Side-chain replacements in a nanobody designed against a DUF3846 protein

The target is a DUF3846 domain-containing protein from Cytophagales, and the sequence used may be one domain of it. The site spans strands, loops and helices, and mixes charged with hydrophobic side chains.

Target sequence: MRLIKIDPNTQTIEYVESTGKLNSLRELIECRMIDVCARQDNGDSLTVDDEALFLEPQPFAFRFGNYGQPVHGIALLTGTDEEGRTAEPTMTLEEAQQCVEWMGNVYTSPSFTVVPLYDRVLMPGIYPN

Starting nanobody: ELQLVESGGGLVQAGGSLTVSCAASGFTISIFAIGWSRQAPGKERELVAYISLRGNPIYEDTVKGRFTISRDNAKNTLYLQMNSLKPEDTAMYYCARSIPGRWGLDYWGQGTQVTVSG

Modelled complex:
């Protein structure tokens, strides 16, 4: 299936081929674990690196449409079929380009999620107790 | 000590249901991405379902609509409810968590065997 890949490192937005399986999505995003955010009314969403905010350094970021926080790292624009499975996005490449604003090397606090407690020196940006 | 203990596996007929559990100790499951992998004999391990850091359930397409992942934070326990089981679901099921930043290990326990007879 054809997805849209948004890469803030190269500042590119392009079509890519995927099986839609978790392994294919992780390989295209270059991550271990995915998450889904920026859900649109048309059933499209962004598939992202679940761990991006906890990497040191954080990958480069972009803003996507009305989604209220920066997205860090490579993302895939994905659609949803009638059965809730990964499908081709409804948005065109041109529409996706209009939604993306490159932010470069910014820091986003993980203040909107439960911050993991780790050994003392493992993860910058951890909330106090 | 960090531990993950899987339980609830067994033999079930095709079309049946089974719930497997993962009891965690030594850490709080709500602050990690945590989920289930499975490995059939002679095959590679595959990720089946997990709960993301934001609390979103993520499923492999082959189990969507049949499996439901959940957690009980008060019991520090992760669950996988498996419905409409098929012989292809026969595997050892392992609980695992991620470690952000790639500096540690993905933990998993001894696993629990699920066998679906056709």
């Amino acid at each position: 299936m054809r997805l849209i890949k948004i890469d803030p490192n190269t500042q590119t937005i392009e079509y890519v081929e995927s099986t839609g399986k978790l392994n294919s999505l992780r390989e295209l995003i270059e991550c271990r674990m995915i998450d889904v955010c920026a859900r649109q009314d048309n059933g499209d969403s962004l598939t992202v690196d679940d761990e991006a905010l906890f990497l040191e350094p954080q990958p480069f970021a972009f803003r996507f449409g009305n989604y209220g926080q920066p997205v860090h790292g490579i993302a895939l624009l994905t659609g949803t079929d009638e059965e809730g499975r990964t499908a081709e996005p409804t948005m065109t490449l041109e529409e996706a380009q209009q939604c993306v604003e490159w932010m470069g090397n910014v820091y986003t606090s993980p203040s909107f999620t439960v911050v993991p407690l780790y050994d003392r020196v493992l993860m910058p940006g951890i909330y106090p107790n | 000590e960090l531990q993950l203990v899987e339980s609830g596996g067994g033999l079930v007929q095709a079309g049946g249901s089974l719930t497997v559990s993962c009891a965690a100790s030594g850490f709080t499951i709500s602050i990690f991405a945590i989920g289930w992998s499975r490995q059939a004999p002679g095959k590679e391990r595959e990720l089946v379902a997990y709960i993301s850091l934001r609390g979103n359930p993520i499923y492999e397409d082959t189990v969507k609509g049949r499996f439901t992942i959940s957690r009980d934070n008060a019991k520090n326990t992760l669950y996988l409810q498996m419905n409409s089981l098929k012989p292809e679901d026969t595997a050892m099921y392992y609980c695992a968590r991620s470690i952000p930043g790639r500096w540690g290990l993905d933990y998993w326990g001894q696993g629990t065997q699920v066998t679906v007879s056709g």

Numbering is sequential along each chain and follows no antibody scheme. All structures are predicted, and every binding outcome is inferred from them without measurement. Each step modifies the running best, initially the starting nanobody, and replacements carry forward only where stated.

Step 1. Following I99W and P100Y in CDR3, the binder is predicted to bind far more weakly. Originally, the Ile99 backbone hydrogen-bonds to target Arg32, and Pro100 grazes target Met123. The variant cannot be placed reliably. Two aromatic rings may crowd the loop, but their effects are not separable.

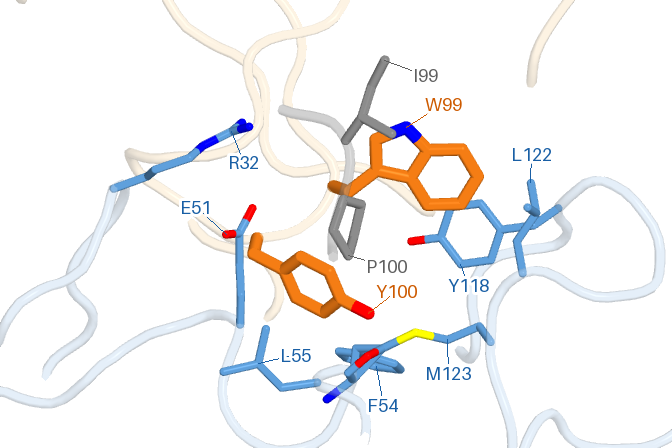
I99W and P100Y overlaid on the earlier pose near target Arg32, Phe54 and Met123, with old side chains gray, new ones orange and target residues blue. Here and below, any dashes link polar atoms that lie close in one sampled model; only those that persist from model to model count as bonds in the text.

Step 2. The binder with L53Y and S98D is expected to bind far less avidly than the running best. Leu53 in CDR2 rests against target Asp50 and Phe54, while Ser98 in CDR3 brushes target Arg32 and Glu51. No dependable pose emerges, so crowding at 53 and repulsion from target Glu51 are only possibilities.

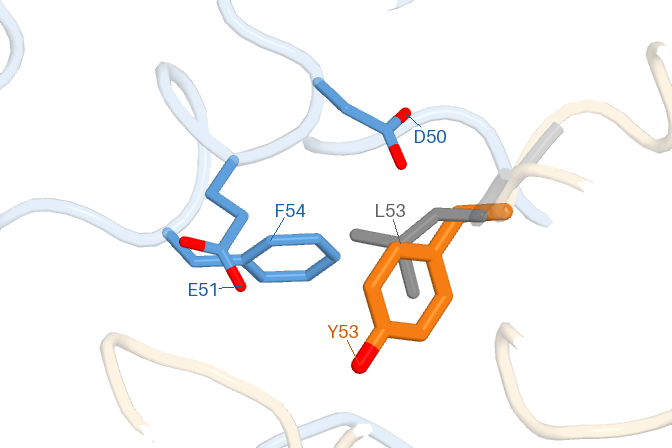
L53Y beside target Asp50, Glu51 and Phe54.

Step 3. It seems from the prediction that the S52K variant binds far less strongly than the running best. Ser52 in CDR2 sits against target Asp35 and hydrogen-bonds to it. The variant has no reliable pose, suggesting that lysine is too long here despite its complementary charge.

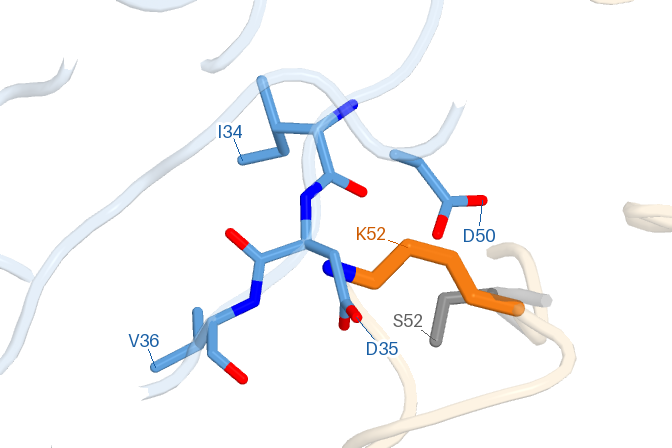
S52K overlaid on the earlier pose near target Ile34, Asp35 and Asp50.

Step 4. In terms of predicted binding, S98K leaves the binder about on par with the running best, and is not kept. Lys98 reaches target Met33 but brings positive charge close to target Arg32. The shifted binder gains contacts with target Arg39 and Phe54 and loses others with Leu22 and Arg32, changes that may cancel.

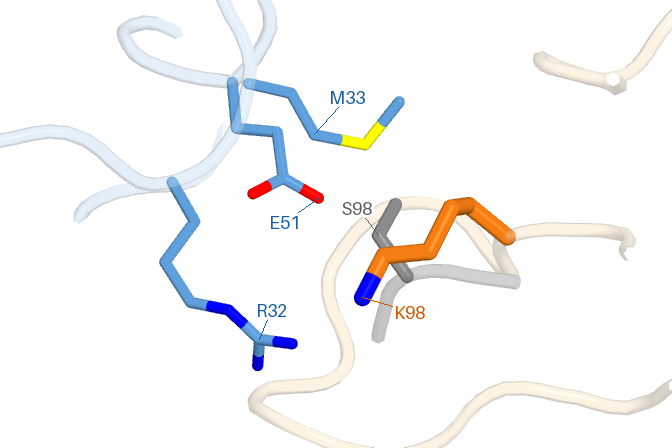
S98K with target Arg32, Met33 and Glu51.

Step 5. Following I58V, the binder is computed to bind more weakly. Ile58 in CDR2 touches target Leu22 and Ile34, whereas valine, one carbon smaller, reaches only Ile34. Reduced hydrophobic burial is the likely cost.

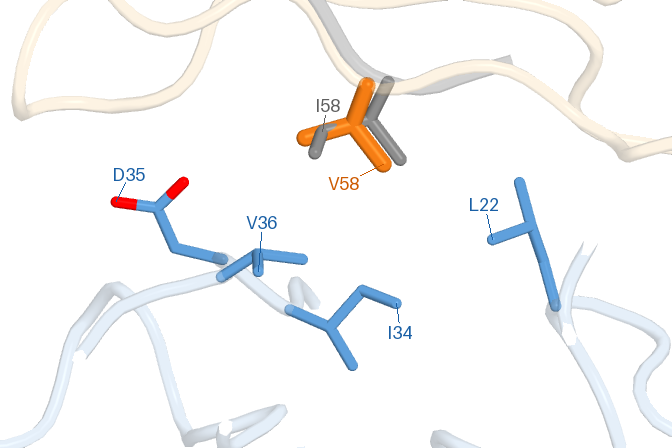
I58V near target Leu22 and Ile34.

Step 6. The binder with S52G and P100G should, by prediction, bind far less avidly than the running best. Glycine removes both the hydroxyl that bonds to target Asp35 and the proline ring that restrains CDR3. Either loss could explain why no convincing complex is modelled.

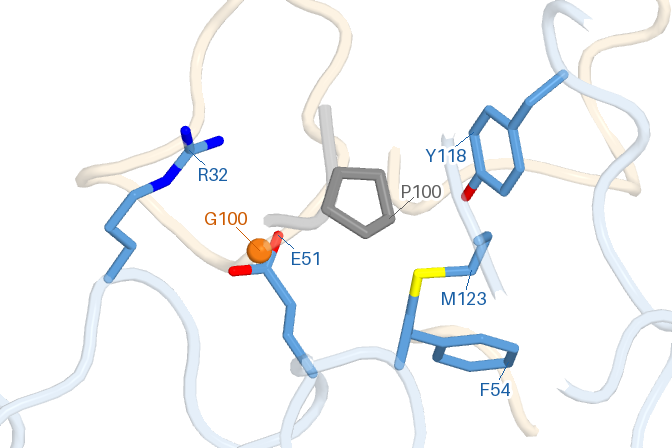
P100G superimposed on the earlier pose near target Glu51, Phe54 and Met123.

Step 7. The variant with I58V and W103E seems, as modelled, to bind far less strongly than the running best. Its placement is uncertain. I58V alone costs less, which implicates W103E or the combination, although Trp103 has no stable target contact to explain this.

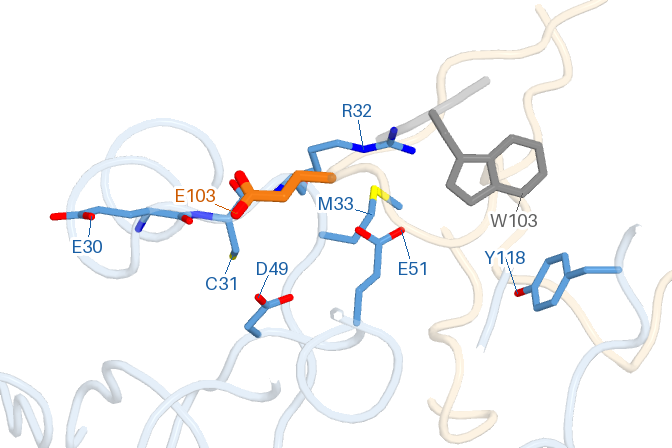
W103E overlaid on the earlier pose near target Glu30, Arg32 and Glu51.

Step 8. In terms of computed binding, I31K makes the binder superior to the running best, and is carried forward. Ile31 in CDR1 lies against target Pro116, whereas Lys31 only skims target Phe112 and Val114. As the pose shifts, Arg54 gains a backbone hydrogen bond to target Asp35 and packing against target Cys37, and Asn56 bonds to target Arg39. These CDR2 gains may outweigh contacts lost with target Arg85 and Arg32.

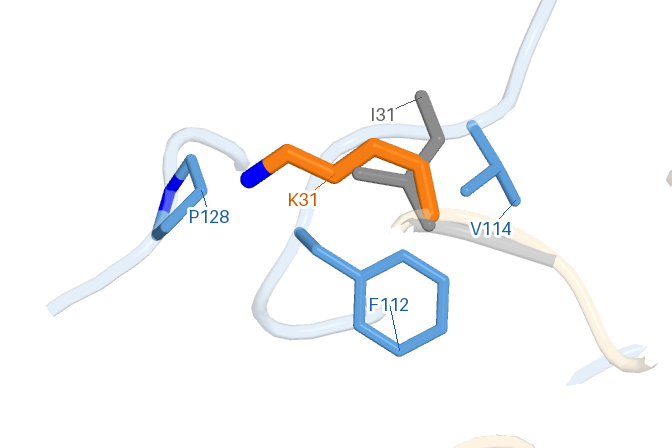
I31K near target Phe112, Val114 and Pro128, with the old binder overlaid on the new pose.

Step 9. Following S52N, predicted binding is far weaker. Asn52 still hydrogen-bonds to target Asp35 and adds a bond to the backbone of target Ile34. However, the binder moves: Arg54 loses its backbone bond to target Asp35 and its contact with target Cys37, and Asn56 loses its bond to the backbone of target Val36. The larger side chain appears to displace its neighbours.

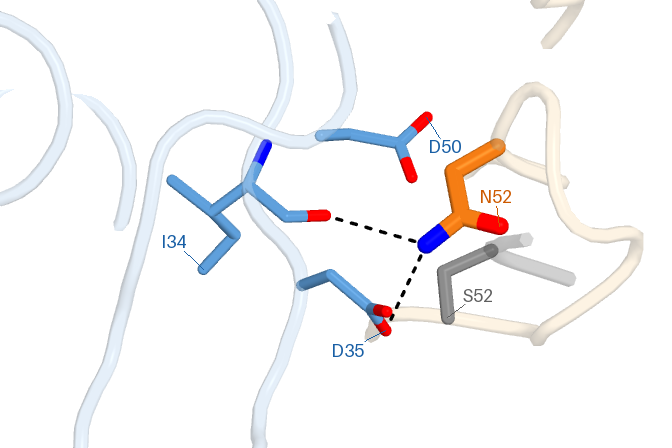
S52N with target Ile34, Asp35 and Asp50.

Step 10. The binder with N56G and L105G is expected to bind less avidly than the running best. Asn56 hydrogen-bonds to target Asp35, Val36 and Arg39, and Leu105 leans on target Met33. The glycines keep none of these contacts, and new framework contacts apparently do not compensate. Either replacement may be responsible.

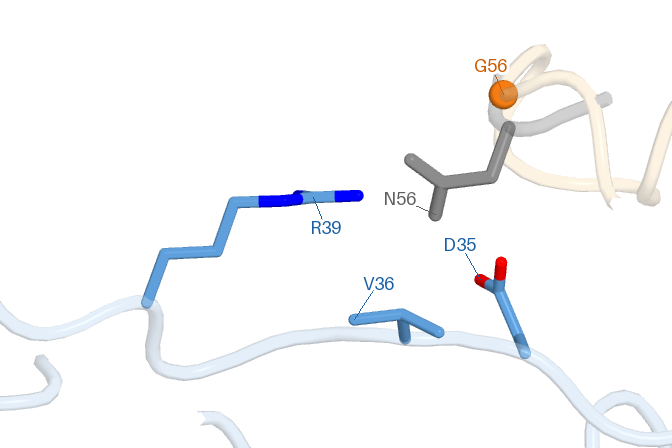
N56G beside target Asp35, Val36 and Arg39.

Step 11. It seems from the model that the variant with S98Y and W103P binds far more strongly than the running best, and both are kept. Ser98 has no steady partner, whereas Tyr98 meets target Met33, which Leu105 releases. Pro103 retains the tryptophan's contact with target Arg32 but not Leu55, and in the shifted pose the Ile99 backbone bonds to target Arg32 again. Aromatic packing against methionine and a stiffer loop may both help, but neither replacement is tested alone.

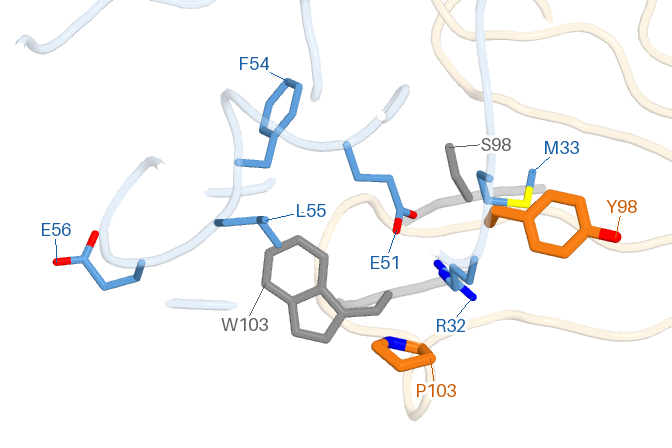
S98Y and W103P near target Arg32, Met33 and Leu55.

Step 12. In terms of predicted binding, R54H and I58R make the binder far inferior to the running best. Arg54 forms a salt bridge with target Asp35, and Ile58 covers target Ile34. The variant yields no trustworthy pose, plausibly because histidine is shorter and mostly neutral, or because Arg58 puts charge on a hydrophobic patch.

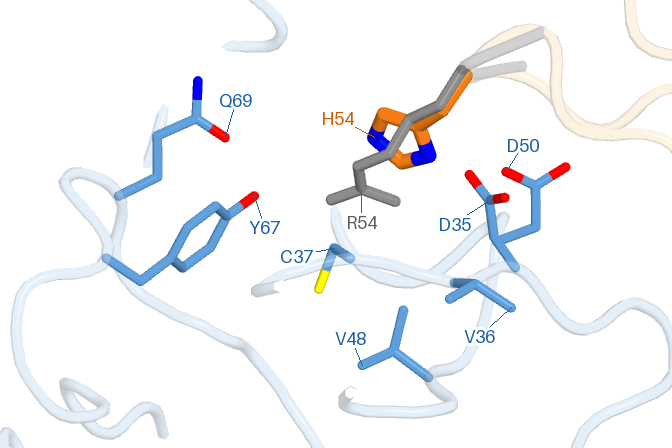
R54H superimposed on the earlier pose near target Asp35 and Cys37.

Step 13. Following I58V and Y59N, the binder is predicted to bind more weakly. Position 58 contacts target Ile34 both before and after, while Asn59 loses the tyrosine's faint touch on target Leu22. These small differences do not clearly explain the result, though it agrees with step 5.

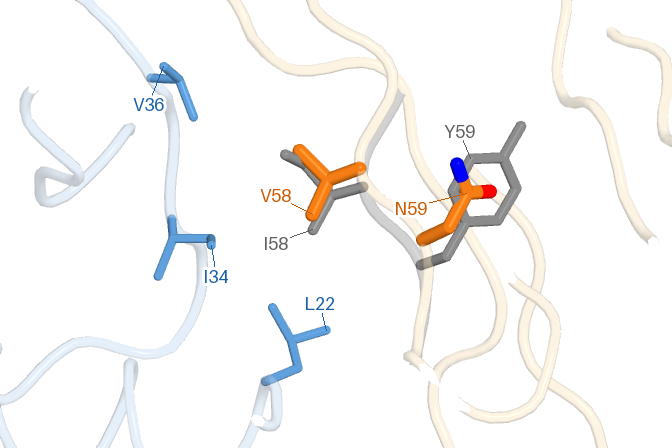
I58V and Y59N with target Leu22, Ile34 and Val36.

Step 14. The binder with S52Y and D106E should, as computed, bind far less avidly than the running best. Ser52 bonds to target Asp35, and Asp106 forms a salt bridge with target Arg32. No reliable pose results. Glutamate preserves the charge, so bulk at 52 is the likelier cause, though it is not isolated here.

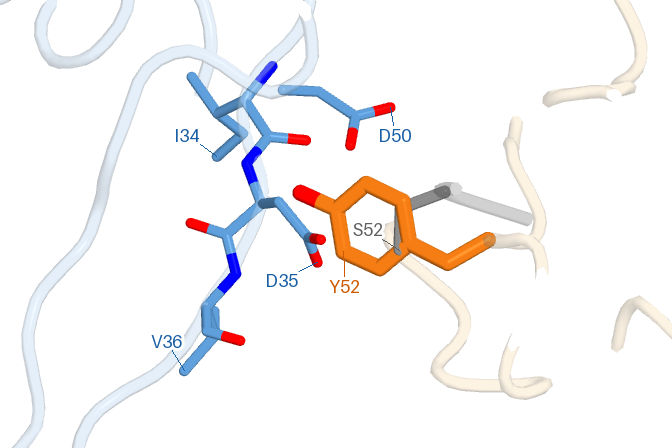
S52Y overlaid on the earlier pose near target Ile34, Asp35 and Asp50.

Step 15. The variant with F32I and D106L seems, by prediction, to bind far less strongly than the running best. Ile32 keeps the phenylalanine's contact with target Val115, but Leu106 trades the salt bridge for packing against target Pro128. The pose shifts, and Ile99 and Pro103 also release target Arg32. Losing hold of this arginine probably matters, although F32I may contribute.

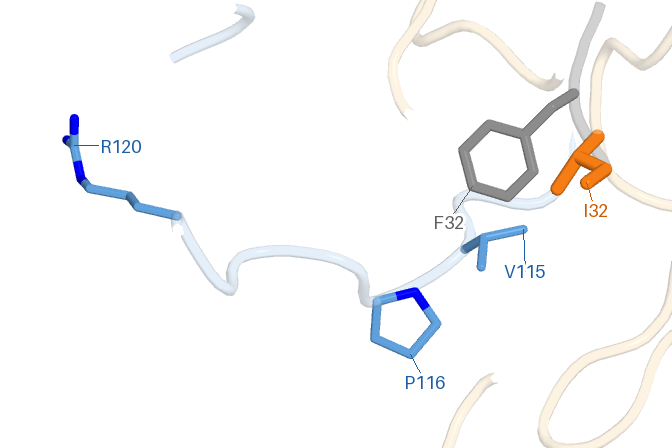
F32I beside target Val115, Pro116 and Arg120.

Step 16. In terms of modelled binding, I99V and L105E make the binder superior to the running best, and both carry forward. Val99 preserves the backbone bond to target Arg32, and neither residue at 105 steadily touches the target. The pose shifts and Phe32 leaves target Val115, so the contacts do not explain the gain.

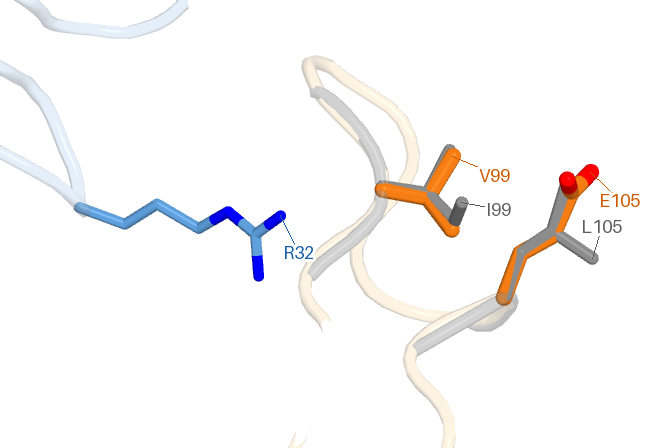
I99V and L105E near target Arg32, with the old binder overlaid on the new pose.

Step 17. Following R54Q, the binder is expected to bind more weakly. Gln54 still lies against target Asp35 but lacks the salt bridge and the contact with target Cys37, and the pose shifts. Arginine's charge and reach both appear useful.

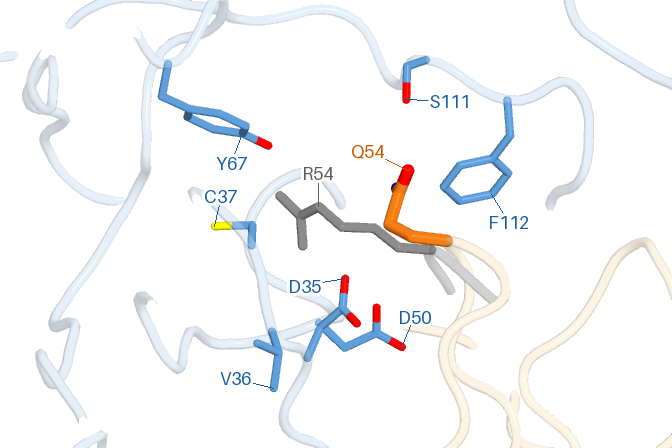
R54Q with target Asp35 and Cys37.

The best design overall comes from step 16 and carries I31K, S98Y, I99V, W103P and L105E. It is predicted to bind far more strongly than the start, with a confidently modelled interface.

Final nanobody: ELQLVESGGGLVQAGGSLTVSCAASGFTISKFAIGWSRQAPGKERELVAYISLRGNPIYEDTVKGRFTISRDNAKNTLYLQMNSLKPEDTAMYYCARYVPGRPGEDYWGQGTQVTVSG

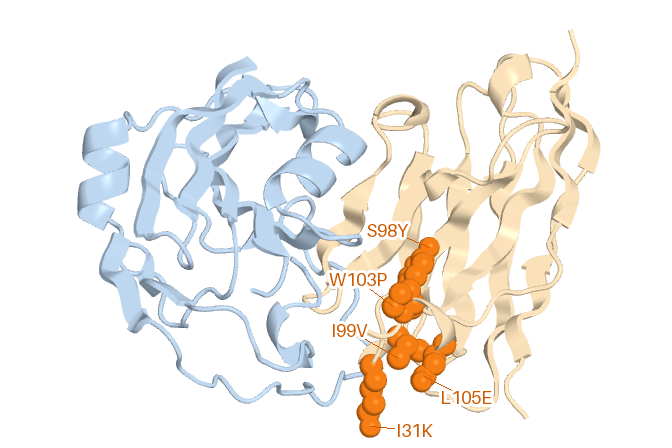
The final complex, with the target pale blue, the binder pale orange and side chains that differ from the start as orange spheres.

The predictions favor a binder whose CDR2 surrounds target Asp35 with a small hydroxyl at 52, a long cation at 54 and an amide at 56. Hydrophobic contacts flank this polar centre, with Tyr50 on target Met33, Leu53 on target Phe54 and Ile58 on target Ile34. In CDR1, lysine is preferred to isoleucine at 31, perhaps indirectly.

In CDR3, the predictions favor Tyr98 against target Met33 together with Pro103, and an acid at 106 that joins Pro103 and the backbone at 99 in holding target Arg32. They disfavor enlarging Ser52, neutralizing Arg54 and shortening Ile58. On the weaker evidence of paired replacements, they also disfavor glycine at 56, a hydrophobic residue at 106 and large aromatics at 99 and 100.